The target is the biotin carboxyl carrier protein of acetyl-CoA carboxylase from an Erysipelotrichia bacterium.

Target sequence: MKIYKIKVNGKYYEVEVSAVDEVVAEIKAETKKVENVVSQGDNVILAPIAGKVLEVKVNVGDMVKKGQTVAIIEAMKLENEIQSAFAGQVSAINIKKGDDVKNKDELIVLK

Starting antibody Fv, with VH and VL each numbered sequentially: VH: EVQLQQSGAELVRPGALVKLSCKASGFSITRYGFHWVKQRPEQGLEWIGWIVPDTGNTIYDPRFRGKASITADTSSNTAYLQLSSLTSEDAAVYYCATGKLARARTMEYWGQGTTLTVSA VL: DIQMTQSPSSLFASLGGKVTITCKASQDVQIFFAWFQHKPGKGPRLLIHYTDTLQPGIPSRFSGSGSGRDYSFSISNLEPEDIATYYCLQFYSGGTFGGGTKLEIK

Backbone model:
Amino acid sequence: MKIYKIKVNGKYYEVEVSAVDEVVAEIKAETKKVENVVSQGDNVILAPIAGKVLEVKVNVGDMVKKGQTVAIIEAMKLENEIQSAFAGQVSAINIKKGDDVKNKDELIVLK
Amino acid sequence: EVQLQQSGAELVRPGALVKLSCKASGFSITRYGFHWVKQRPEQGLEWIGWIVPDTGNTIYDPRFRGKASITADTSSNTAYLQLSSLTSEDAAVYYCATGKLARARTMEYWGQGTTLTVSA
Amino acid sequence: DIQMTQSPSSLFASLGGKVTITCKASQDVQIFFAWFQHKPGKGPRLLIHYTDTLQPGIPSRFSGSGSGRDYSFSISNLEPEDIATYYCLQFYSGGTFGGGTKLEIK
């Protein structure tokens, strides 16, 4: 007997499950468990310059287009828009507003 | 200053369980990632796995799944490695390593190591 | 599962000389590659990360390069303090250390 903790509309429920089967569902693929902590060969958006994070414009699970601005970094009093070189789904965000980042820091990871 | 203090040497029996600790000072672990690394004589370094304390998410090298369990307690600022069903192959020096989340995969800071001995 | 081949397993070199250590990954690891120095009784020390970026405080006589599957690490102007074992690490997927290179200086 297994008890699952499931989040629905921002609220957690504990659910007893009697059977679990593999079901291929396009929309539900993004809800699979998250055991990975960092990129596993995924596309990583790196900081192009050292600076302070002013804004993170995406959340985990968001779909990102190539060229989309995903964060803003202040360097030498200038706001730098950080654009994704990849299309994909956000799997991890390693920064938040107020963080100091260095050149090549791993900001956002896409699948 | 980032400092990692690992727990003292352990002597355990085969089949037992042990929990090693890595206490951080000079920073909060909530904004860092933590690794555990095994070193046996003549075997070099083996990466065991990683945890992000803020989320609790873990990744393990396949060779250590079922052997290792990595946890963290943000209130005590400590990361842990639990090893189960100990055998002589588990006798080693174990290191913890950490870095800021955006650079944590590079293992910037290391503890002094904990020696684990498994007696027959 | 990424395998790592580090060469050579041991080196002898002269003070003031130069050595090069190589690692080959079983697949493309892009820039996610690092080099460590390890001395007995201490934890490993990060020297180079993201293939060629020198860690703060590490002398410029240490260098790294590479791409794809093939990575190199060099130490020039060898000093007695460089006697150590050196390891490469891929961190593109999980982590895999190379087998290590013991450096002796005569």
């Amino acid at each position: 007997m297994k008890i699952y903790k499931i989040k629905v509309n921002g609220k957690y429920y504990e659910v007893e499950v009697s059977a679990v089967d593999e079901v291929v569902a396009e929309i539900k693929a993004e809800t699979k468990k998250v055991e990975n902590v960092v990129s596993q060969g995924d596309n990583v958006i790196l900081a192009p310059i050292a600076g302070k994070v002013l804004e993170v414009k995406v959340n985990v699970g968001d779909m990102v287009k190539k060229g989309q601005t995903v964060a803003i970094i202040e360097a030498m009093k200038l706001e730098n828009e950080i654009q994704s070189a990849f299309a994909g789904q956000v799997s991890a965000i390693n920064i938040k507003k107020g963080d100091d980042v260095k050149n090549k820091d791993e900001l956002i990871v896409l699948k | 200053e980032v400092q990692l203090q690992q727990s003292g040497a352990e002597l355990v029996r085969p089949g037992a369980l042990v929990k090693l600790s890595c206490k951080a000072s000079g920073f909060s672990i909530t904004r860092y990632g933590f690794h555990w690394v095994k070193q046996r004589p003549e075997q070099g370094l083996e990466w065991i796995g990683w945890i992000v304390p803020d989320t609790g998410n873990t990744i393990y090298d396949p060779r250590f799944r079922g052997k290792a369990s990595i946890t963290a307690d943000t209130s005590s600022n400590t990361a842990y490695l639990q090893l189960s069903s100990l055998t002589s192959e588990d006798a080693a020096v174990y290191y913890c390593a950490t870095g800021k989340l955006a650079r944590a995969r590079t293992m910037e800071y290391w503890g002094q190591g904990t020696t684990l001995t498994v007696s027959a | 599962d990424i395998q790592m081949t580090q060469s050579p397993s041991s080196l002898f070199a002269s003070l003031g000389g130069k050595v090069t250590i190589t690692c080959k990954a079983s697949q493309d690891v892009q820039i996610f590659f690092a080099w460590f120095q390890h001395k007995p009784g201490k934890g490993p020390r990060l020297l180079i990360h993201y293939t060629d970026t020198l860690q703060p405080g590490i002398p410029s006589r240490f260098s790294g390069s590479g791409s794809g599957r093939d990575y190199s690490f060099s130490i020039s102007n060898l000093e007695p303090e460089d006697i150590a074992t050196y390891y490469c690490l891929q961190f593109y997927s999980g982590g895999t250390f190379g087998g290590g290179t013991k450096l002796e200086i005569k």

All structures and binding outcomes here are computed predictions, not assay measurements.

In round 1, swapping in VH Leu101Tyr gives a much weaker predicted binder than the starting design, which remains the incumbent. In CDR-H3, VH Leu101 rests against target Asn94. The variant cannot be placed reliably on the target, so its contacts are unknown, but a rigid phenol ring may fit this spot less well than leucine.

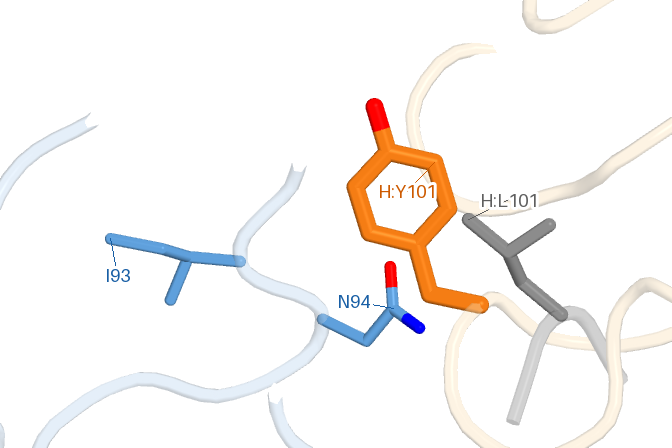
VH Leu101Tyr beside target Ile93 and Asn94, with the old side chain gray, the new one orange and target residues blue. Each close-up shows one of several predicted models, with close polar atoms joined by dashes; the text follows the consensus of the predictions, so the two can differ.

Round 2 logs VH Arg103Ile, VL Phe32Tyr and VL Thr53Glu. Predicted affinity worsens sharply, and the set is dropped. In the incumbent, VH Arg103 forms a salt bridge with target Asp105 and a hydrogen bond to the target Asn103 backbone, neither of which an isoleucine side chain can make. VL Phe32 lies against target Val44, and VL Thr53 hydrogen-bonds to target Lys104. The variant's pose is uncertain, and the loss cannot be assigned to one edit.

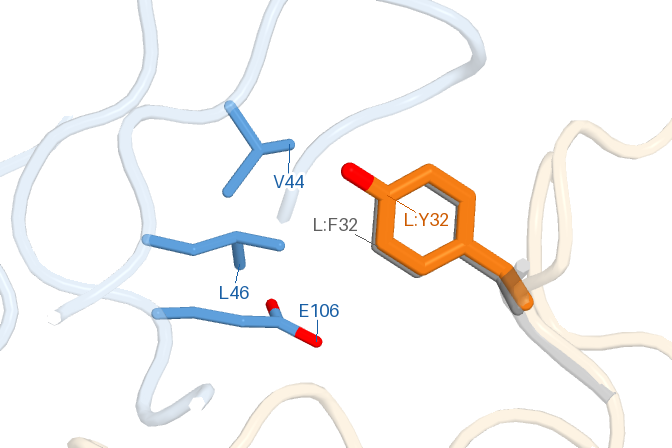
VL Phe32Tyr, overlaid on the incumbent's pose, with target Val44, Leu46 and Glu106.

Once VH Ile59Asn, VH Ala102Pro and VL Tyr50His are introduced in round 3, the Fv is predicted to bind more weakly, and the incumbent stands. VH Ile59 only grazes the target, but VH Ala102 makes a main-chain hydrogen bond with target Glu106, and VL Tyr50 hydrogen-bonds to that same residue. Proline lacks an amide hydrogen and histidine has less reach than tyrosine, so either could disturb this anchor. No dependable pose is available to check.

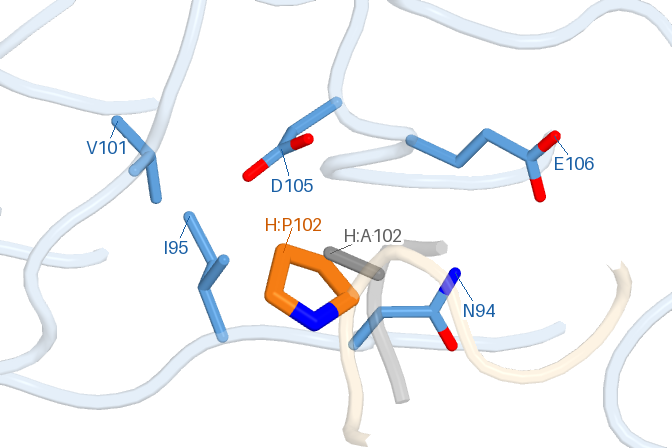
VH Ala102Pro near target Asn94, Asp105 and Glu106.

What VL Phe32Tyr produces on its own in round 4 is weaker predicted binding, and it is not kept. The new pose is unresolved, but the original CDR-L1 ring contacts nonpolar target Val44, where an added hydroxyl may be poorly accommodated. The decline is smaller than in round 2, suggesting that the other edits there carry a cost of their own.

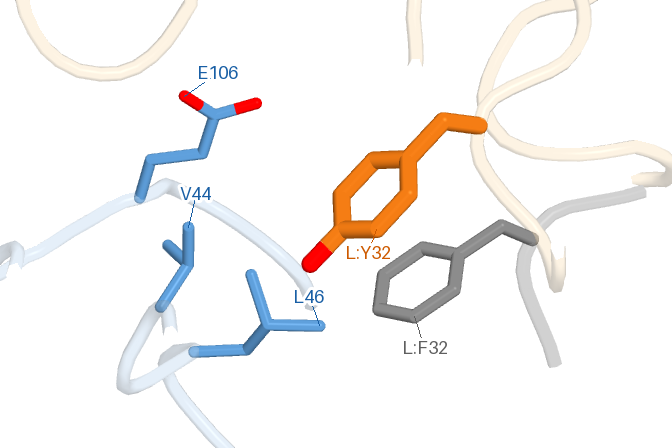
VL Phe32Tyr with target Val44, Leu46 and Glu106.

With VH Leu101Ala in place in round 5, the target is predicted to be engaged far worse than by the incumbent, which is retained. Alanine removes most of the side chain that meets target Asn94, and the model settles on no clear pose. Since tyrosine also fares badly, the position appears to need leucine's particular size and shape.

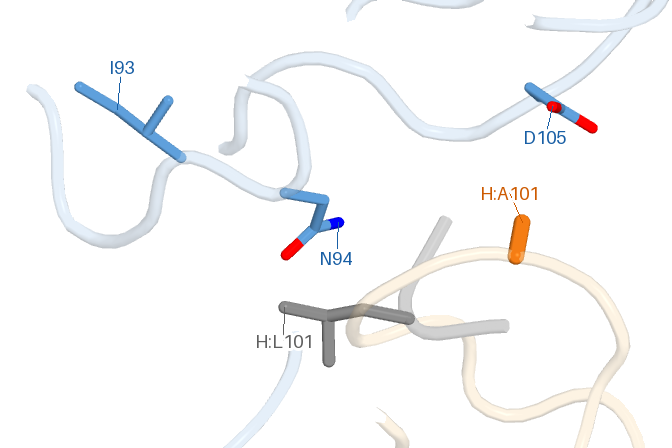
VH Leu101Ala, overlaid on the incumbent's pose, with target Ile93, Asn94 and Asp105.

In round 6, swapping in VH Asn57Arg, VL Phe91Trp and VL Gly95Ser yields a stronger predicted binder, the new incumbent. In CDR-L3, VL Phe91 only brushes target Glu106, whereas tryptophan, with its indole NH, hydrogen-bonds to it. VH position 57 trades a glancing contact with target Val34 for one with target Ala92, and VL position 95 has no lasting contact before or after. The pose shifts, and VH Arg105 loses its salt bridge to target Glu106. The tryptophan bond is a plausible source of the gain, but it is not tested alone.

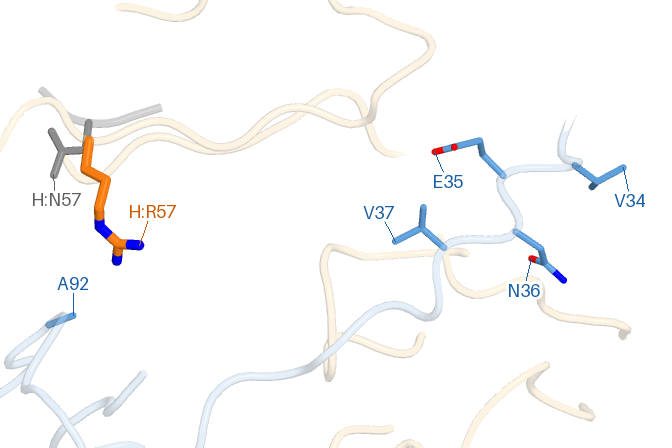
VH Asn57Arg with target Val34 and Ala92 among the surrounding residues.

Round 7 logs VH Leu101Ser, VH Arg103His and VL Gln27Tyr. Modelled affinity falls steeply, and none is kept. Serine offers little of leucine's surface to target Asn94, and histidine, shorter than arginine and mostly neutral, is a poor substitute in the salt bridge to target Asp105. VL Gln27 contacts target Ser39 in the incumbent. With the variant's placement in doubt, these effects cannot be separated.

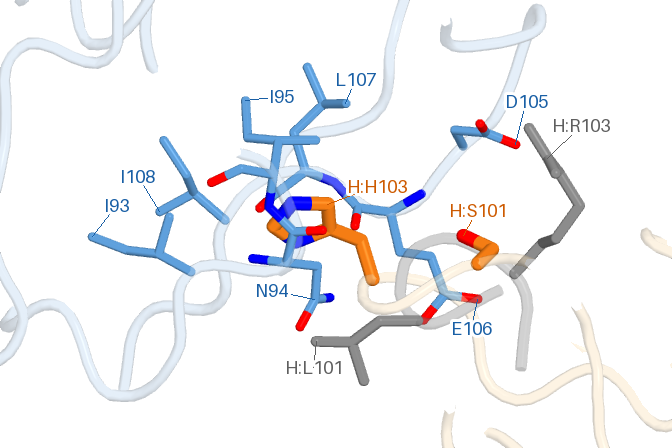
VH Arg103His and VH Leu101Ser, overlaid on the incumbent's pose, near target Asn94, Asp105 and Glu106.

Once VH Lys100Arg, VH Ala102Val and VL Tyr92Arg are introduced in round 8, the Fv becomes a tighter predicted binder and replaces the incumbent. VH Arg100 hydrogen-bonds to the target Asp100 backbone, where lysine holds no contact. VH Val102 preserves the main-chain bond to target Glu106 and the contact with target Asp105, and its branched side chain also reaches target Asn94. VL Tyr92 lies against target Gln40 and Gly41; arginine keeps the latter contact and hydrogen-bonds to the backbone of target Gly41 and Asp42. Long hydrogen-bond donors suit exposed backbone carbonyls, though any of these edits may contribute.

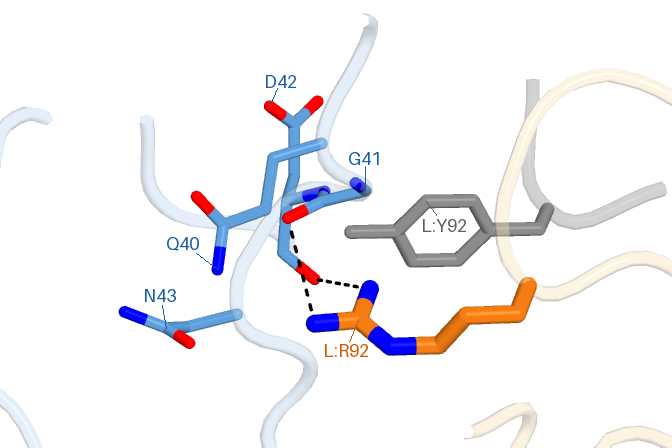
VL Tyr92Arg beside target Gln40, Gly41, Asp42 and Asn43.

What VH Ile59Thr produces in round 9 is tighter predicted binding, and the variant becomes the incumbent. Neither isoleucine nor the smaller, more polar threonine maintains contact with the target from this CDR-H2 position, so the contacts do not explain the gain.

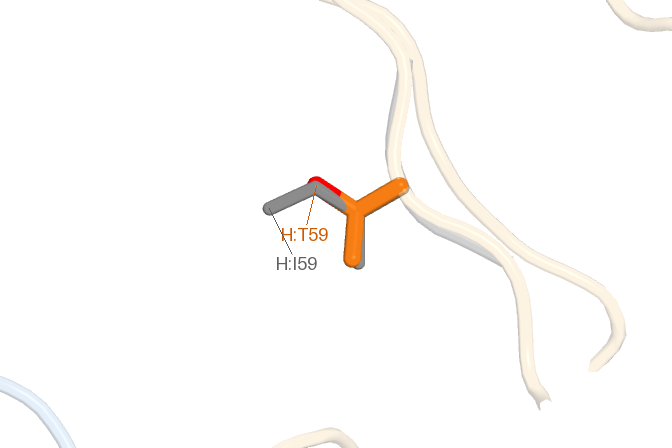
VH Ile59Thr, with no target residue near enough to be drawn.

With VH Arg103Tyr in place in round 10, predicted engagement is much poorer than the incumbent's, and the edit is discarded. The arginine pairs with target Asp105 while lying against the like-charged target Lys102. Tyrosine would remove both the repulsion and the salt bridge. Although the variant has no trustworthy pose, the result suggests that the salt bridge matters more.

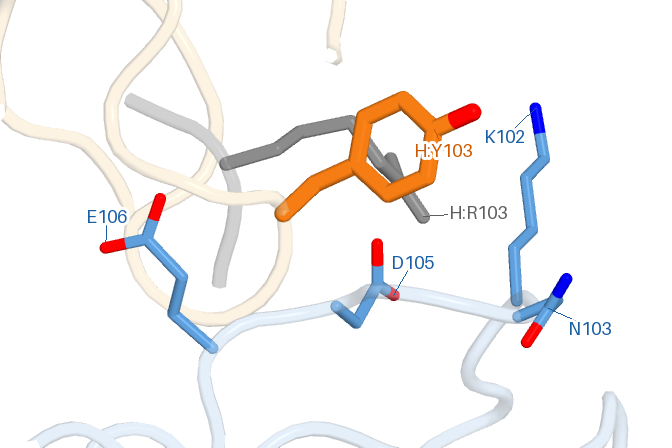
VH Arg103Tyr, overlaid on the incumbent's pose, with target Lys102, Asn103, Asp105 and Glu106.

In round 11, swapping in VH Val102Ala, VL Trp91Phe and VL Arg92Tyr leaves a far weaker predicted binder, and the incumbent holds. These reversions remove, respectively, the contact with target Asn94, the indole bond to target Glu106 and the bond to the target Asp42 backbone. VH Arg100 also releases target Asp100, while VL Ile31 and VL Phe32 lose contact with target Leu46 and Glu106. VH Arg105 regains its salt bridge to target Glu106 and VH Arg103 its bond to the target Asn103 backbone, apparently without making up the loss.

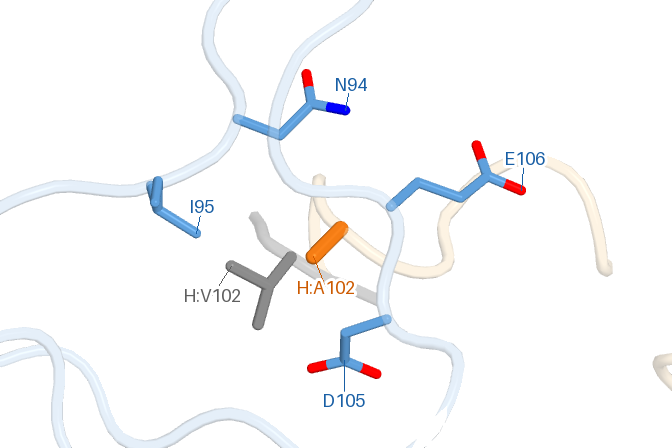
VH Val102Ala with target Asn94, Ile95, Asp105 and Glu106.

Round 12 logs VH Arg100Lys, VH Val102Thr and VL Thr53Ser. Computed affinity worsens, and the incumbent is unchanged. VH Thr102 keeps valine's contacts and adds a hydrogen bond to target Asp105, VL Ser53 still bonds to target Lys104, and VH Arg103 picks up the target Asn103 backbone. The visible loss is the bond to the target Asp100 backbone, which VH Lys100 does not make. That may explain the decline, although burying a threonine hydroxyl could also be costly.

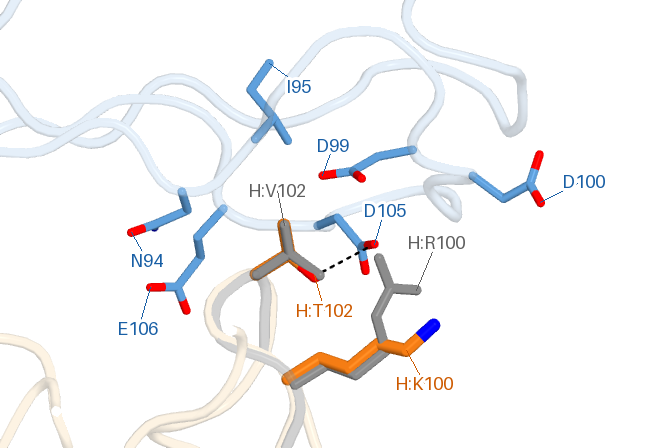
VH Val102Thr and VH Arg100Lys near target Asn94, Asp100, Asp105 and Glu106.

Once VH Arg100Gln, VL Tyr50Arg and VL Ser93Gly are introduced in round 13, predicted binding becomes much weaker, and the set is rejected. VH Gln100 does not hold the target Asp100 backbone. In CDR-L2, VL Arg50 loses tyrosine's bond to target Glu106 and sets a positive charge against target Lys104, whose salt bridge with VL Asp52 disappears. VH Arg103 also leaves target Lys102, while VL position 93 stays marginal. New links from VH Arg105 and VL Arg92 to target Asp42 evidently do not compensate.

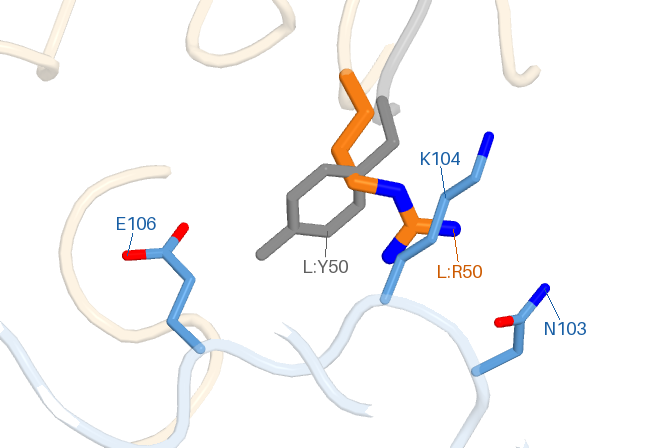
VL Tyr50Arg with target Asn103, Lys104 and Glu106.

What VL Tyr50Asn produces in round 14 is far weaker predicted binding, so tyrosine stays. Its ring lies against target Lys104 and Glu106 and it hydrogen-bonds to the glutamate, whereas the short asparagine only skims the lysine. This single edit suggests that the site needs tyrosine's combination of broad surface and far-reaching hydroxyl, consistent with the histidine and arginine variants.

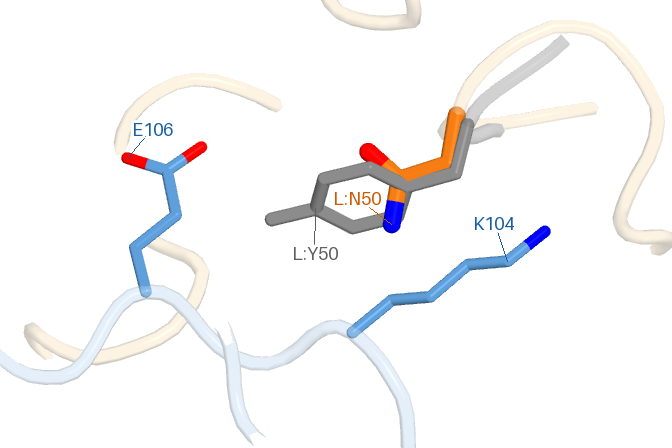
VL Tyr50Asn with target Lys104 and Glu106.

With VH Arg100Asp, VH Leu101Arg and VL Arg92Lys in place in round 15, the target is expected to be engaged far worse than by the incumbent, which stays. Aspartate brings a negative charge toward target Asp99 and Asp100, arginine replaces the leucine at target Asn94, and lysine may not reproduce the bond to the target Asp42 backbone. The pose is too uncertain to confirm any of these explanations.

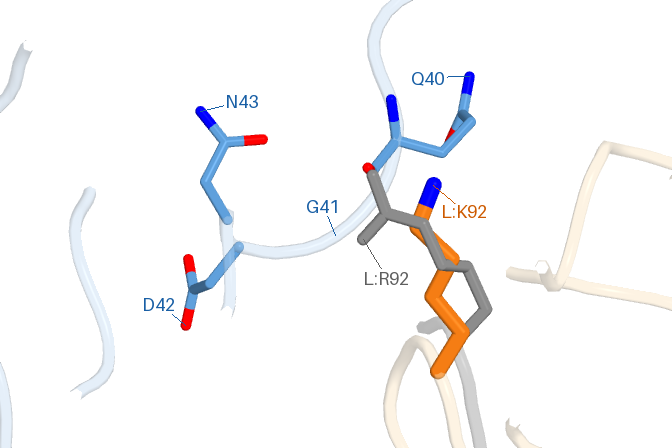
VL Arg92Lys, overlaid on the incumbent's pose, beside target Gln40, Gly41, Asp42 and Asn43.

In round 16, swapping in VH Val102Thr, VL Gln27Asn and VL Ile31Phe gives a much weaker predicted binder that is not carried forward. VH Thr102 again bonds to target Asp105, and VL position 27 is off the interface with either residue. VL Ile31 fits against target Leu46 and Lys104, but the bulkier phenylalanine holds neither. The pose shifts, separating VH Arg100 from target Asp100 and VL Phe32 from target Glu106, despite new hydrogen bonds from VH Leu101 and VH Arg103. A poor fit at VL position 31 is a plausible but unisolated cause.

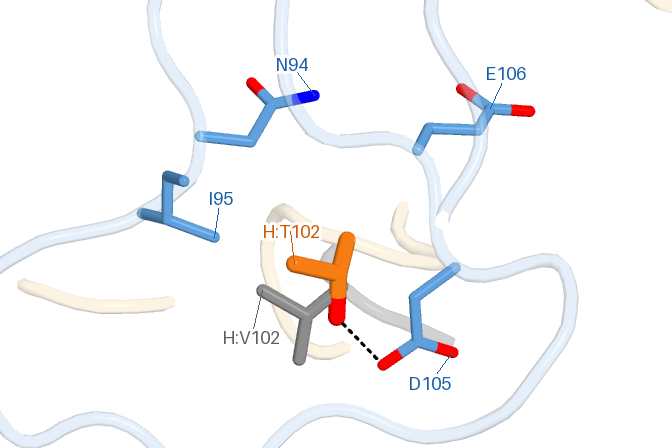
VH Val102Thr with target Asn94, Ile95, Asp105 and Glu106.

Round 17 logs VH Leu101Gly, VH Arg103Met and VL Phe32Leu. Predicted affinity drops heavily, and the incumbent remains. Glycine leaves no side chain for target Asn94, uncharged methionine cannot form the salt bridge to target Asp105, and leucine replaces a ring that spans target Val44, Leu46 and Glu106. The variant cannot be positioned with confidence, so each edit's share is unknown.

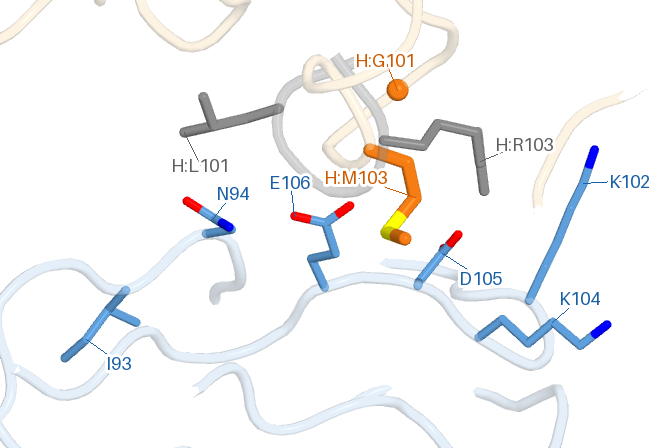
VH Arg103Met and VH Leu101Gly, overlaid on the incumbent's pose, near target Asn94, Lys102 and Asp105.

The best design overall is that of round 9, carrying VH Asn57Arg, Ile59Thr, Lys100Arg and Ala102Val with VL Phe91Trp, Tyr92Arg and Gly95Ser. It is predicted to bind far better than the starting design, through a confidently modelled interface.

Final sequence: VH: EVQLQQSGAELVRPGALVKLSCKASGFSITRYGFHWVKQRPEQGLEWIGWIVPDTGRTTYDPRFRGKASITADTSSNTAYLQLSSLTSEDAAVYYCATGRLVRARTMEYWGQGTTLTVSA VL: DIQMTQSPSSLFASLGGKVTITCKASQDVQIFFAWFQHKPGKGPRLLIHYTDTLQPGIPSRFSGSGSGRDYSFSISNLEPEDIATYYCLQWRSGSTFGGGTKLEIK

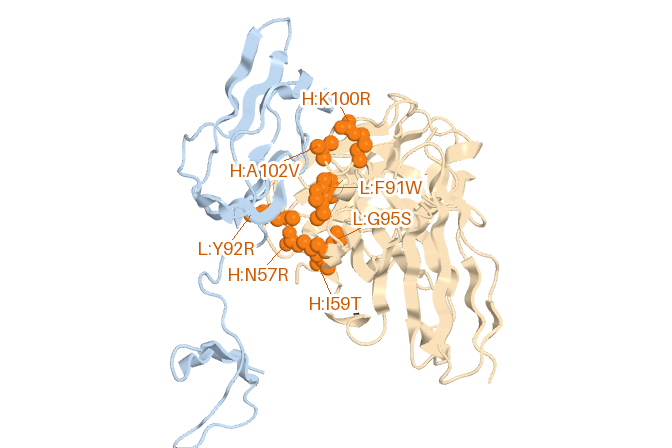
The final complex, with the target pale blue, the binder pale orange and side chains that differ from the start as orange spheres.

The predictions favor a binder centered on target Lys104, Asp105 and Glu106. The glutamate takes hydrogen bonds from VL Tyr50, VL Trp91 and the main chain of VH Val102. The aspartate pairs with VH Arg103, and the lysine with VL Asp52 and VL Thr53. Around this core, the models prefer nonpolar side chains of matching shape: VH Leu101 and Val102 at target Asn94, and VL Ile31 and Phe32 near target Val44 and Leu46. Arginines secure the edges, with VH Arg100 and VL Arg92 bonding to the backbone of target Asp100 and Asp42, and VH Arg31 pairing with target Asp99. Threonine is preferred over isoleucine at VH position 59, for reasons the contacts do not show.

Single edits argue most clearly against enlarging or shrinking VH Leu101, replacing VH Arg103 with tyrosine, shortening VL Tyr50 or adding a hydroxyl to VL Phe32. Combined edits argue, less certainly, against giving up VH Arg100, placing positive charge beside target Lys104, or accepting a new hydrogen bond at the expense of established contacts.